Interviewer: The target is an SRPBCC domain-containing protein from Thalassospira, possibly just one domain of it: MQPQPQPQQPPQKQTFRQDEKPSLTIRRRIAAPPAMVFAAWIDPQKLAQWWGPHECQTLDATIDARVGGTFRIRFKEPGPDGEIHDVSGTYDAVEFDQKLSFSWQWITMPERKSHVTLTLAPDDNGKATILVLHHEQFADEAARDGHNGGWNSALDKLETLFAAAS

The starting design is a 78-residue minibinder: MGLTEEELEELRAALRRIFRAIKEARERGDLEAFPEEAAEPAERVRRILPGASEETRRKLAFSMFMVKEIYRAQEERR

A model of the two together, with the target as the first chain:
């Protein structure tokens, strides 16, 4: 084991600590009141209509939206033998119609925990919502970038869901 | 241009085998090693993927992302 004294040498970009972990932020305007948007995140039947990237279909969702409650969502890529993904977490903030925050991990890599904060603010006299999603503590930039793609794909569906509804 | 239909299906099948092997190992609590059952399909992915079109890569992007995450997580346990 070679001792590499970090504070006594020129900075080396290979040595990252948890304070330097990547993050992402996505901002969307949803054509629905905050209460309806919030419900789409915590009601399993509503969440199933938009969850997952692109053509994924939710198989089941268990959601206990309270501080200390957990969620587990399984969703499937298209095709009869499409891969099934399984994500779970624990809520650490639940402010109805305004905020959710929760941990995030995939069953295939439980050591890679990250954290999501969702905030909803009214727009257009409460007829619309400004949604901000902040996902942080990614293990590396590749994880951040891949989740950015997945979230944008899912949030496109959420936008369409409420645009079609009305 | 890009993969034949047969090559595309071979790529999809290889990805499914990798995911299944890893998920089963994780469910057994085997967090220390890349499953041996995933080695051959991983080699198929490495061989086939460079010939894929941008459209094919976009359609498989989530699966590829998840496979890369599993490899990275495994290296971190080392």
């Amino acid at each position: 084991m070679q001792p590499q004294p970090q504070p006594q040498q020129p900075p080396q970009k290979q040595t990252f600590r948890q304070d330097e972990k990547p993050s992402l932020t996505i901002r969307r305007r949803i054509a629905a009141p905050p209460a309806m948007v919030f419900a789409a995140w915590i009601d399993p039947q509503k969440l199933a209509q938009w969850w997952g990237p692109h053509e994924c279909q939710t198989l089941d969702a268990t959601i206990d939206a309270r501080v200390g409650g957990t969620f587990r969502i399984r969703f499937k890529e298209p095709g009869p033998d499409g891969e099934i993904h399984d994500v779970s977490g624990t809520y650490d903030a639940v402010e109805f119609d305004q905020k959710l925050s929760f941990s995030w991990q995939w069953i295939t890599m439980p050591e890679r925990k990250s954290h999501v904060t969702l905030t909803l603010a009214p727009d257009d006299n409460g007829k619309a919502t400004i949604l901000v999603l902040h996902h942080e503590q990614f293990a590396d930039e590749a994880a951040r970038d891949g989740h950015n793609g997945g979230w944008n794909s899912a949030l496109d569906k959420l936008e369409t869901l409420f645009a079609a509804a009305s | 241009m890009g993969l034949t239909e047969e090559e595309l299906e071979e790529l999809r099948a290889a990805l499914r085998r990798i995911f299944r092997a890893i998920k089963e190992a994780r469910e057994r609590g085997d967090l220390e090693a890349f499953p041996e059952e995933a080695a051959e399909p991983a080699e198929r992915v490495r061989r086939i993927l460079p010939g894929a079109s941008e459209e094919t890569r976009r359609k498989l992007a989530f699966s590829m992302f998840m496979v890369k995450e599993i490899y990275r997580a495994q290296e971190e346990r080392r």

How does it sit on the target?

Designer: It has no settled placement, so its contacts can't be trusted. Every structure and binding change we discuss is a computational prediction, not an experimental observation.

Interviewer: Each mutant builds on the best design so far, the parent sequence. What about E69→V + E76→Q, in the binder's helix 3?

Designer: Neither glutamate has a known partner. The mutant is predicted to bind more weakly, and we drop it. It sheds two negative charges, but with its position still uncertain, no contact explains the loss.

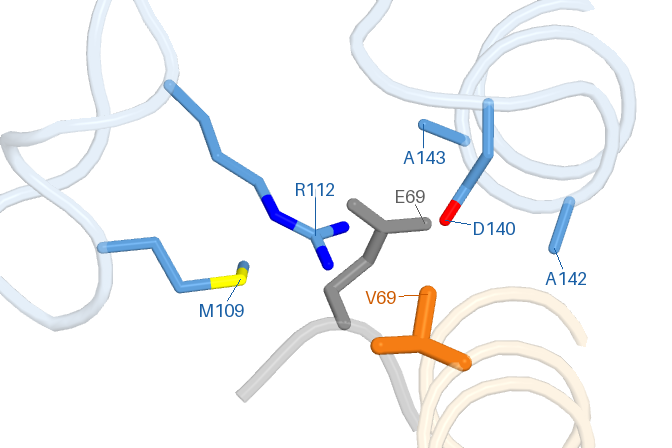
E69→V near target M109, R112 and D140, with the old side chain gray, the new one orange and target residues blue. These views use one predicted model apiece and draw its polar contacts as dashes; the discussion ignores those that don't recur across predictions.

Interviewer: And R26→D + R77→E?

Designer: These arginines, in helices 1 and 3, have no dependable contacts. Reversing both charges gives a poorer predicted binder, still unplaced. A more negative binder may suit this target less well, though that is only a guess.

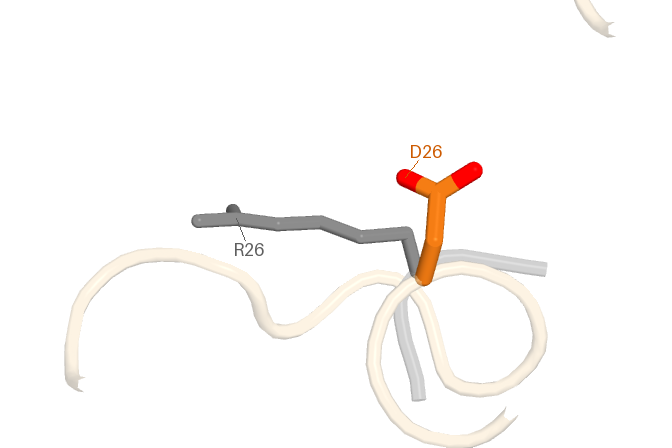
R26→D, with the old binder overlaid on the new pose and no target residue close enough to draw.

Interviewer: Suppose we try E69→D + E76→Q.

Designer: That revisits the two unassigned glutamates, now keeping the charge at 69 on a shorter side chain. Predicted binding weakens, and no clear pose emerges. Both mutants of this pair share Q76, so we can't single out position 69.

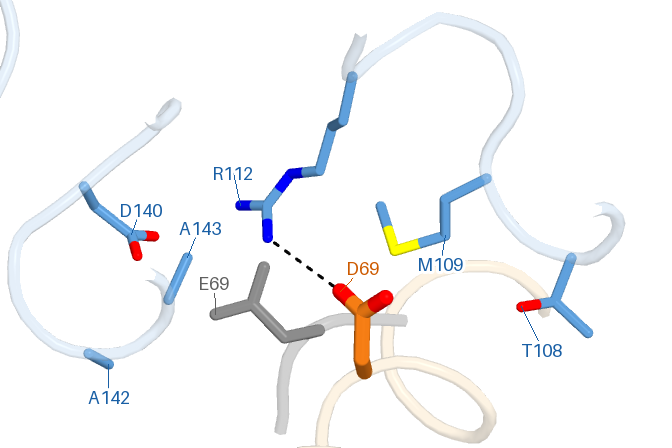
E69→D beside target M109, R112, D140 and A143.

Interviewer: What does F19→N + E27→L do?

Designer: In helix 1, an aromatic ring becomes a small amide and an acid becomes hydrophobic, neither having an established contact. Predicted binding is about the same, so the parent sequence stays. With both designs unplaced, this says little about either position.

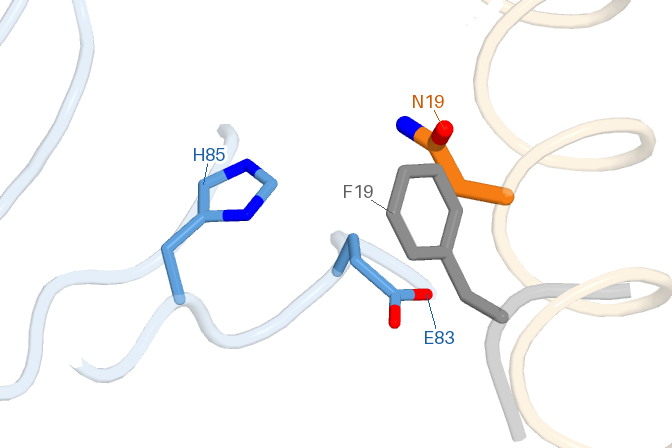
F19→N beside target E83 and H85.

Interviewer: How about R20→H + F62→E?

Designer: I can't assign partners to R20 in helix 1 or F62 in helix 3. The modelled interface deteriorates and remains ill-defined. Trading a ring for a charge could remove useful hydrophobic surface, but losing the arginine could matter too.

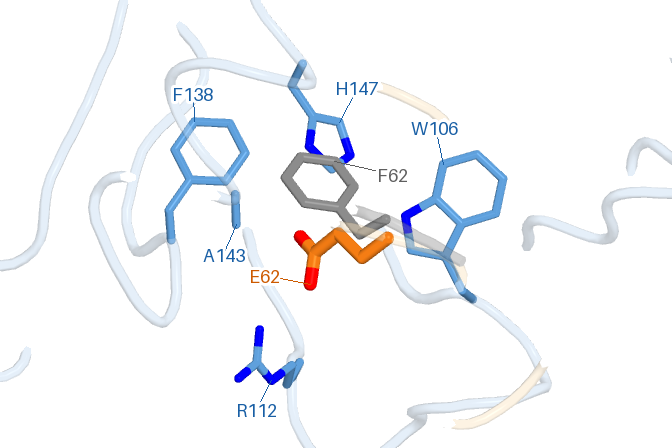
F62→E with target W106, A143 and H147, the old binder overlaid on the new pose.

Interviewer: And F19→M + R72→Q?

Designer: What F19 and helix 3's R72 touch is unresolved. The mutant is essentially level in predicted binding and isn't kept. Methionine preserves hydrophobic character and glutamine removes a charge, but the binder still finds no definite site.

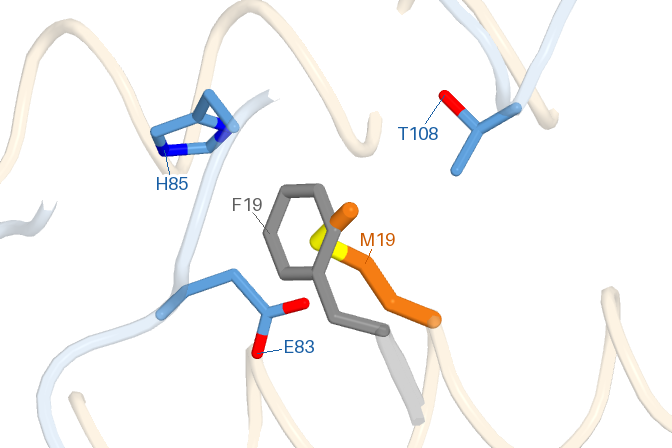
F19→M beside target E83, H85 and T108.

Interviewer: What happens with S63→F + E69→R?

Designer: Both lie in helix 3, without reliable partners. This is a poorer predicted binder. It adds bulk at one position and reverses charge at the other, and its uncertain pose can't tell us which matters.

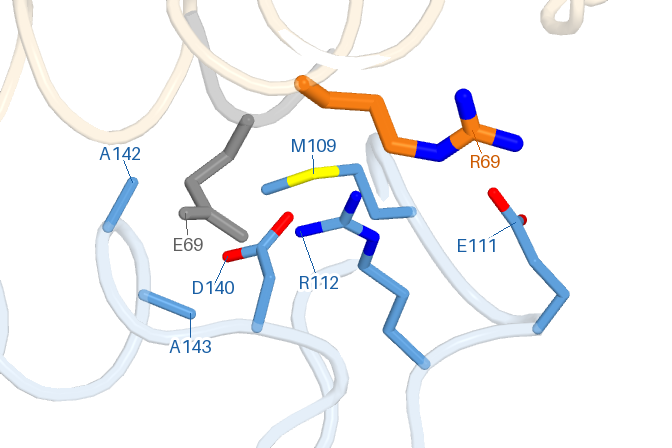
E69→R near target M109, E111, R112 and D140.

Interviewer: And the neighbouring pair F62→D + S63→R?

Designer: Again, the old contacts are unknown. The mutant is predicted to bind more weakly and stays unplaced. Both acids tried at 62 now accompany a loss, perhaps reflecting a need for the ring, although neither comes alone.

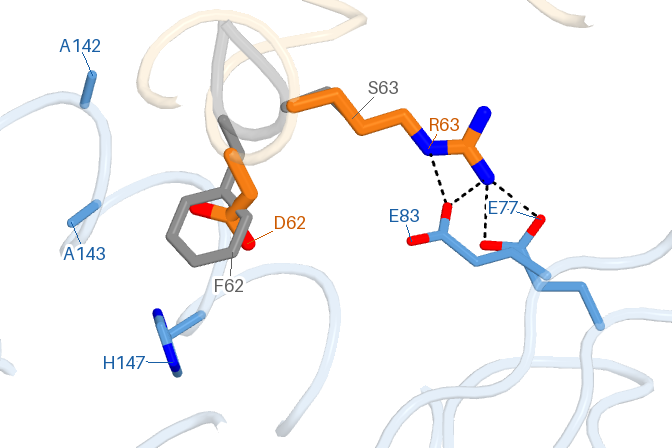
F62→D + S63→R with target E77, E83 and H147, the old binder overlaid on the new pose.

Interviewer: Back in helix 1, what about K23→H + E27→I?

Designer: Neither charged residue has an identifiable partner. Predicted binding hardly changes, and the placement is no clearer, so we keep the parent sequence.

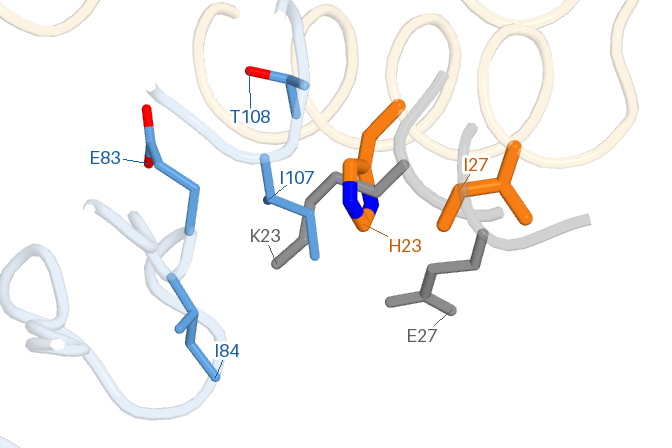
K23→H + E27→I near target E83, I84, I107 and T108.

Interviewer: How does F62→A + E76→L fare?

Designer: These helix 3 residues have no trustworthy contacts to compare. The modelled interface gets worse, with the pose still in doubt. Alanine removes the ring without adding charge, which fits a need for bulk at 62, but L76 could also be responsible.

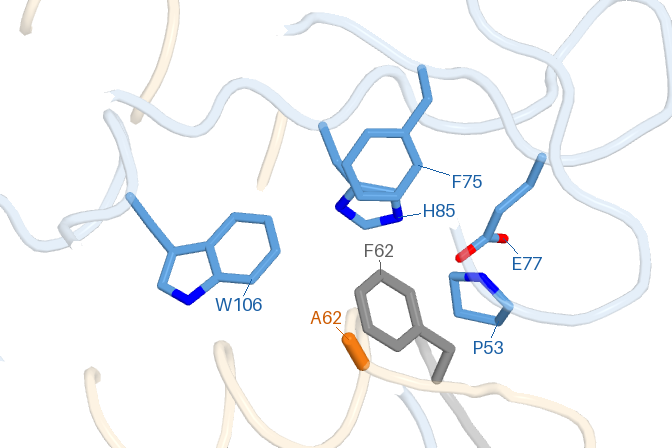
F62→A among target P53, F75, E77, H85 and W106.

Interviewer: What about R16→H + S63→E?

Designer: That changes one residue each in helices 1 and 3, both without known partners. The mutant is predicted to bind far more tightly and becomes the parent sequence. It also takes a well-defined pose. Binder H16 hydrogen-bonds to the backbone of target D81 and to target E83, which it also rests against. Binder E63 lies against target E77, although their negative charges should repel. The histidine's bonds may help anchor helix 1, but the contacts don't explain any benefit from E63, and neither edit is tested alone.

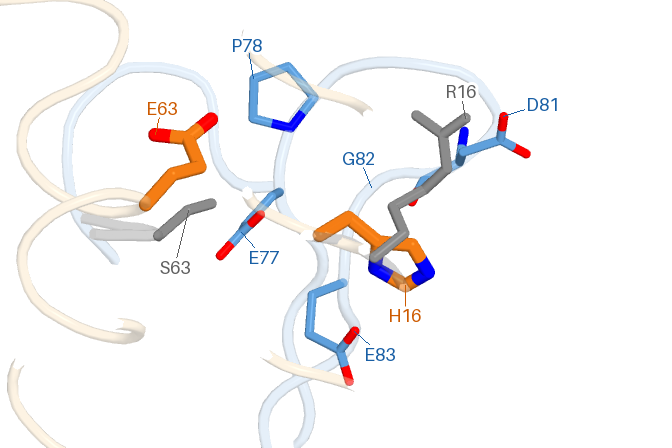
R16→H + S63→E beside target E77, P78, D81, G82 and E83.

Interviewer: From there, what does K59→S + F62→I do?

Designer: In helix 3, K59 only grazes target H54, while F62 nestles among the target's P53, C56, F75, E77, H85 and W106. The mutant is a far poorer predicted binder, and the defined pose disappears. Isoleucine is hydrophobic, but probably can't fill this largely aromatic pocket as a flat ring does. That fits the earlier losses with glutamate, aspartate and alanine, though S59 may contribute. We discard both edits.

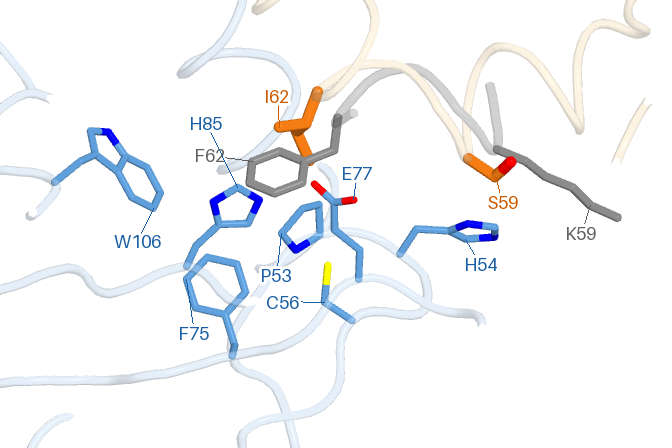
K59→S + F62→I with target H54, F75, H85 and W106, the mutant overlaid on the earlier design's pose.

Interviewer: And H16→R + K59→R?

Designer: H16 bonds to the target's D81 backbone and E83, and K59 has just that glancing contact with target H54. The modelled interface improves, making this the parent sequence. The restored R16 keeps the backbone bond and lies along target D81 and G82. It gives up target E83, against which binder R20 now settles. R59 forms a salt bridge with target E55. Long, positive side chains plausibly suit these acidic loops, though the gain belongs to the pair. Histidine at 16 is evidently not required for a defined pose here.

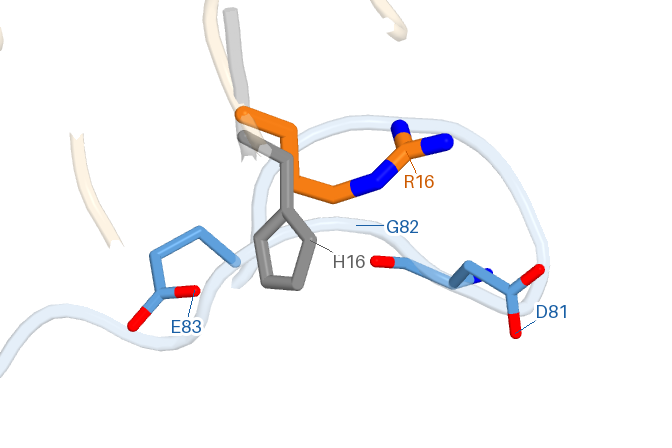
H16→R beside target D81, G82 and E83.

Interviewer: What about E63→R + E69→M?

Designer: E63 sits against the like-charged target E77. E69 touches the target's M109 and A143 and makes a salt bridge with its R112, while lying near its acidic D140. Predicted binding is much weaker, so neither edit stays. R63 does form a salt bridge with target E77, but M69 retains only target M109, and the binder shifts. Binder R58 gains a salt bridge with target D156, while binder R12 leaves target P78 and R16 loses its backbone bond. Losing the bridge at 69 may matter, but aspartate also appears in a weaker mutant, so charge alone may not suffice. Resolving one apparent repulsion doesn't guarantee a better predicted interface.

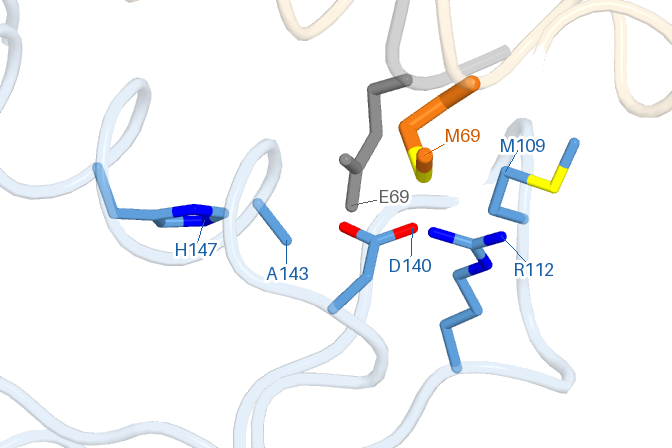
E69→M among target M109, R112, D140, A143 and H147.

Interviewer: And F19→M + K68→R?

Designer: F19 rests on the target's E83, H85 and T108, while K68, in helix 3, just brushes target A142. The modelled interface deteriorates sharply, and the parent sequence stands. M19 keeps only target E83. R68 gains a salt bridge with target D140 but approaches the positive target R112. The pose moves, costing binder R12 its bridge to target E55 and R16 its backbone bond, though both find other partners. The ring may help seat helix 1. Replacing it made little difference earlier, possibly because there was no settled pose to lose, but R68 could also cause this drop.

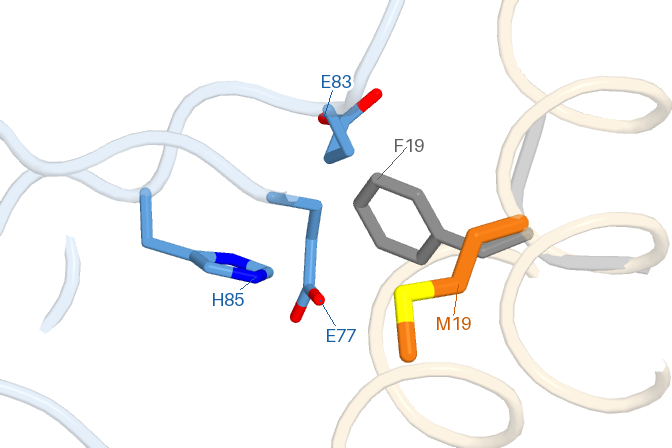
F19→M with target E77, E83 and H85, the old binder overlaid on the new pose.

Interviewer: Which design comes out best overall?

Designer: The one carrying K59→R + S63→E, with position 16 back to arginine. It is predicted to bind far more tightly than the start, with a well-defined interface: MGLTEEELEELRAALRRIFRAIKEARERGDLEAFPEEAAEPAERVRRILPGASEETRRRLAFEMFMVKEIYRAQEERR

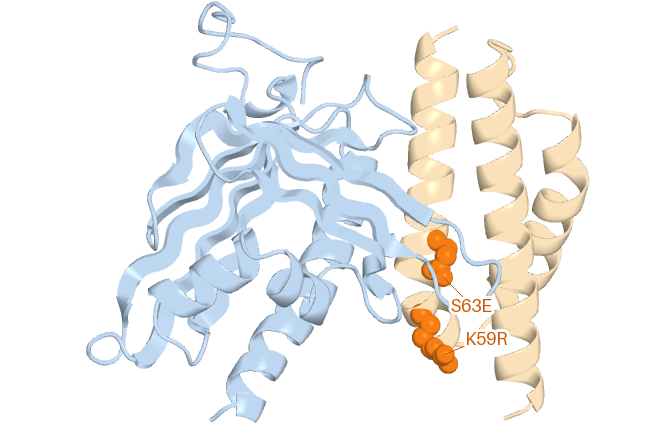
The whole final complex, with the target pale blue, the binder pale orange and side chains that differ from the start as orange spheres.

Interviewer: So what does this target want from a binder?

Designer: The predictions favor a hydrophobic centre bordered by charges. On the binder's helix 3, F62 fills the pocket around target F75, H85 and W106, with M66 alongside. Binder F65 meets the target helix at A143 and H147, and I70 and A73 cover target M109. On helix 1, F19 lies over target H85 and T108.

Around that centre, they favor positive side chains facing the target's acids: R12 and R59 at E55, R16 at the D81 backbone, R20 and K23 at E83, R26 at E111, and R72 at D140. The target's R112 takes the opposite charge, from binder E69 and E76. They also favor keeping E63, despite its acidic neighbour.

They argue against replacing the ring at 62, disturbing F19 or E69 once the binder is seated, or accepting a new salt bridge at the cost of the existing pose. Because the edits come in pairs, these preferences remain inferences.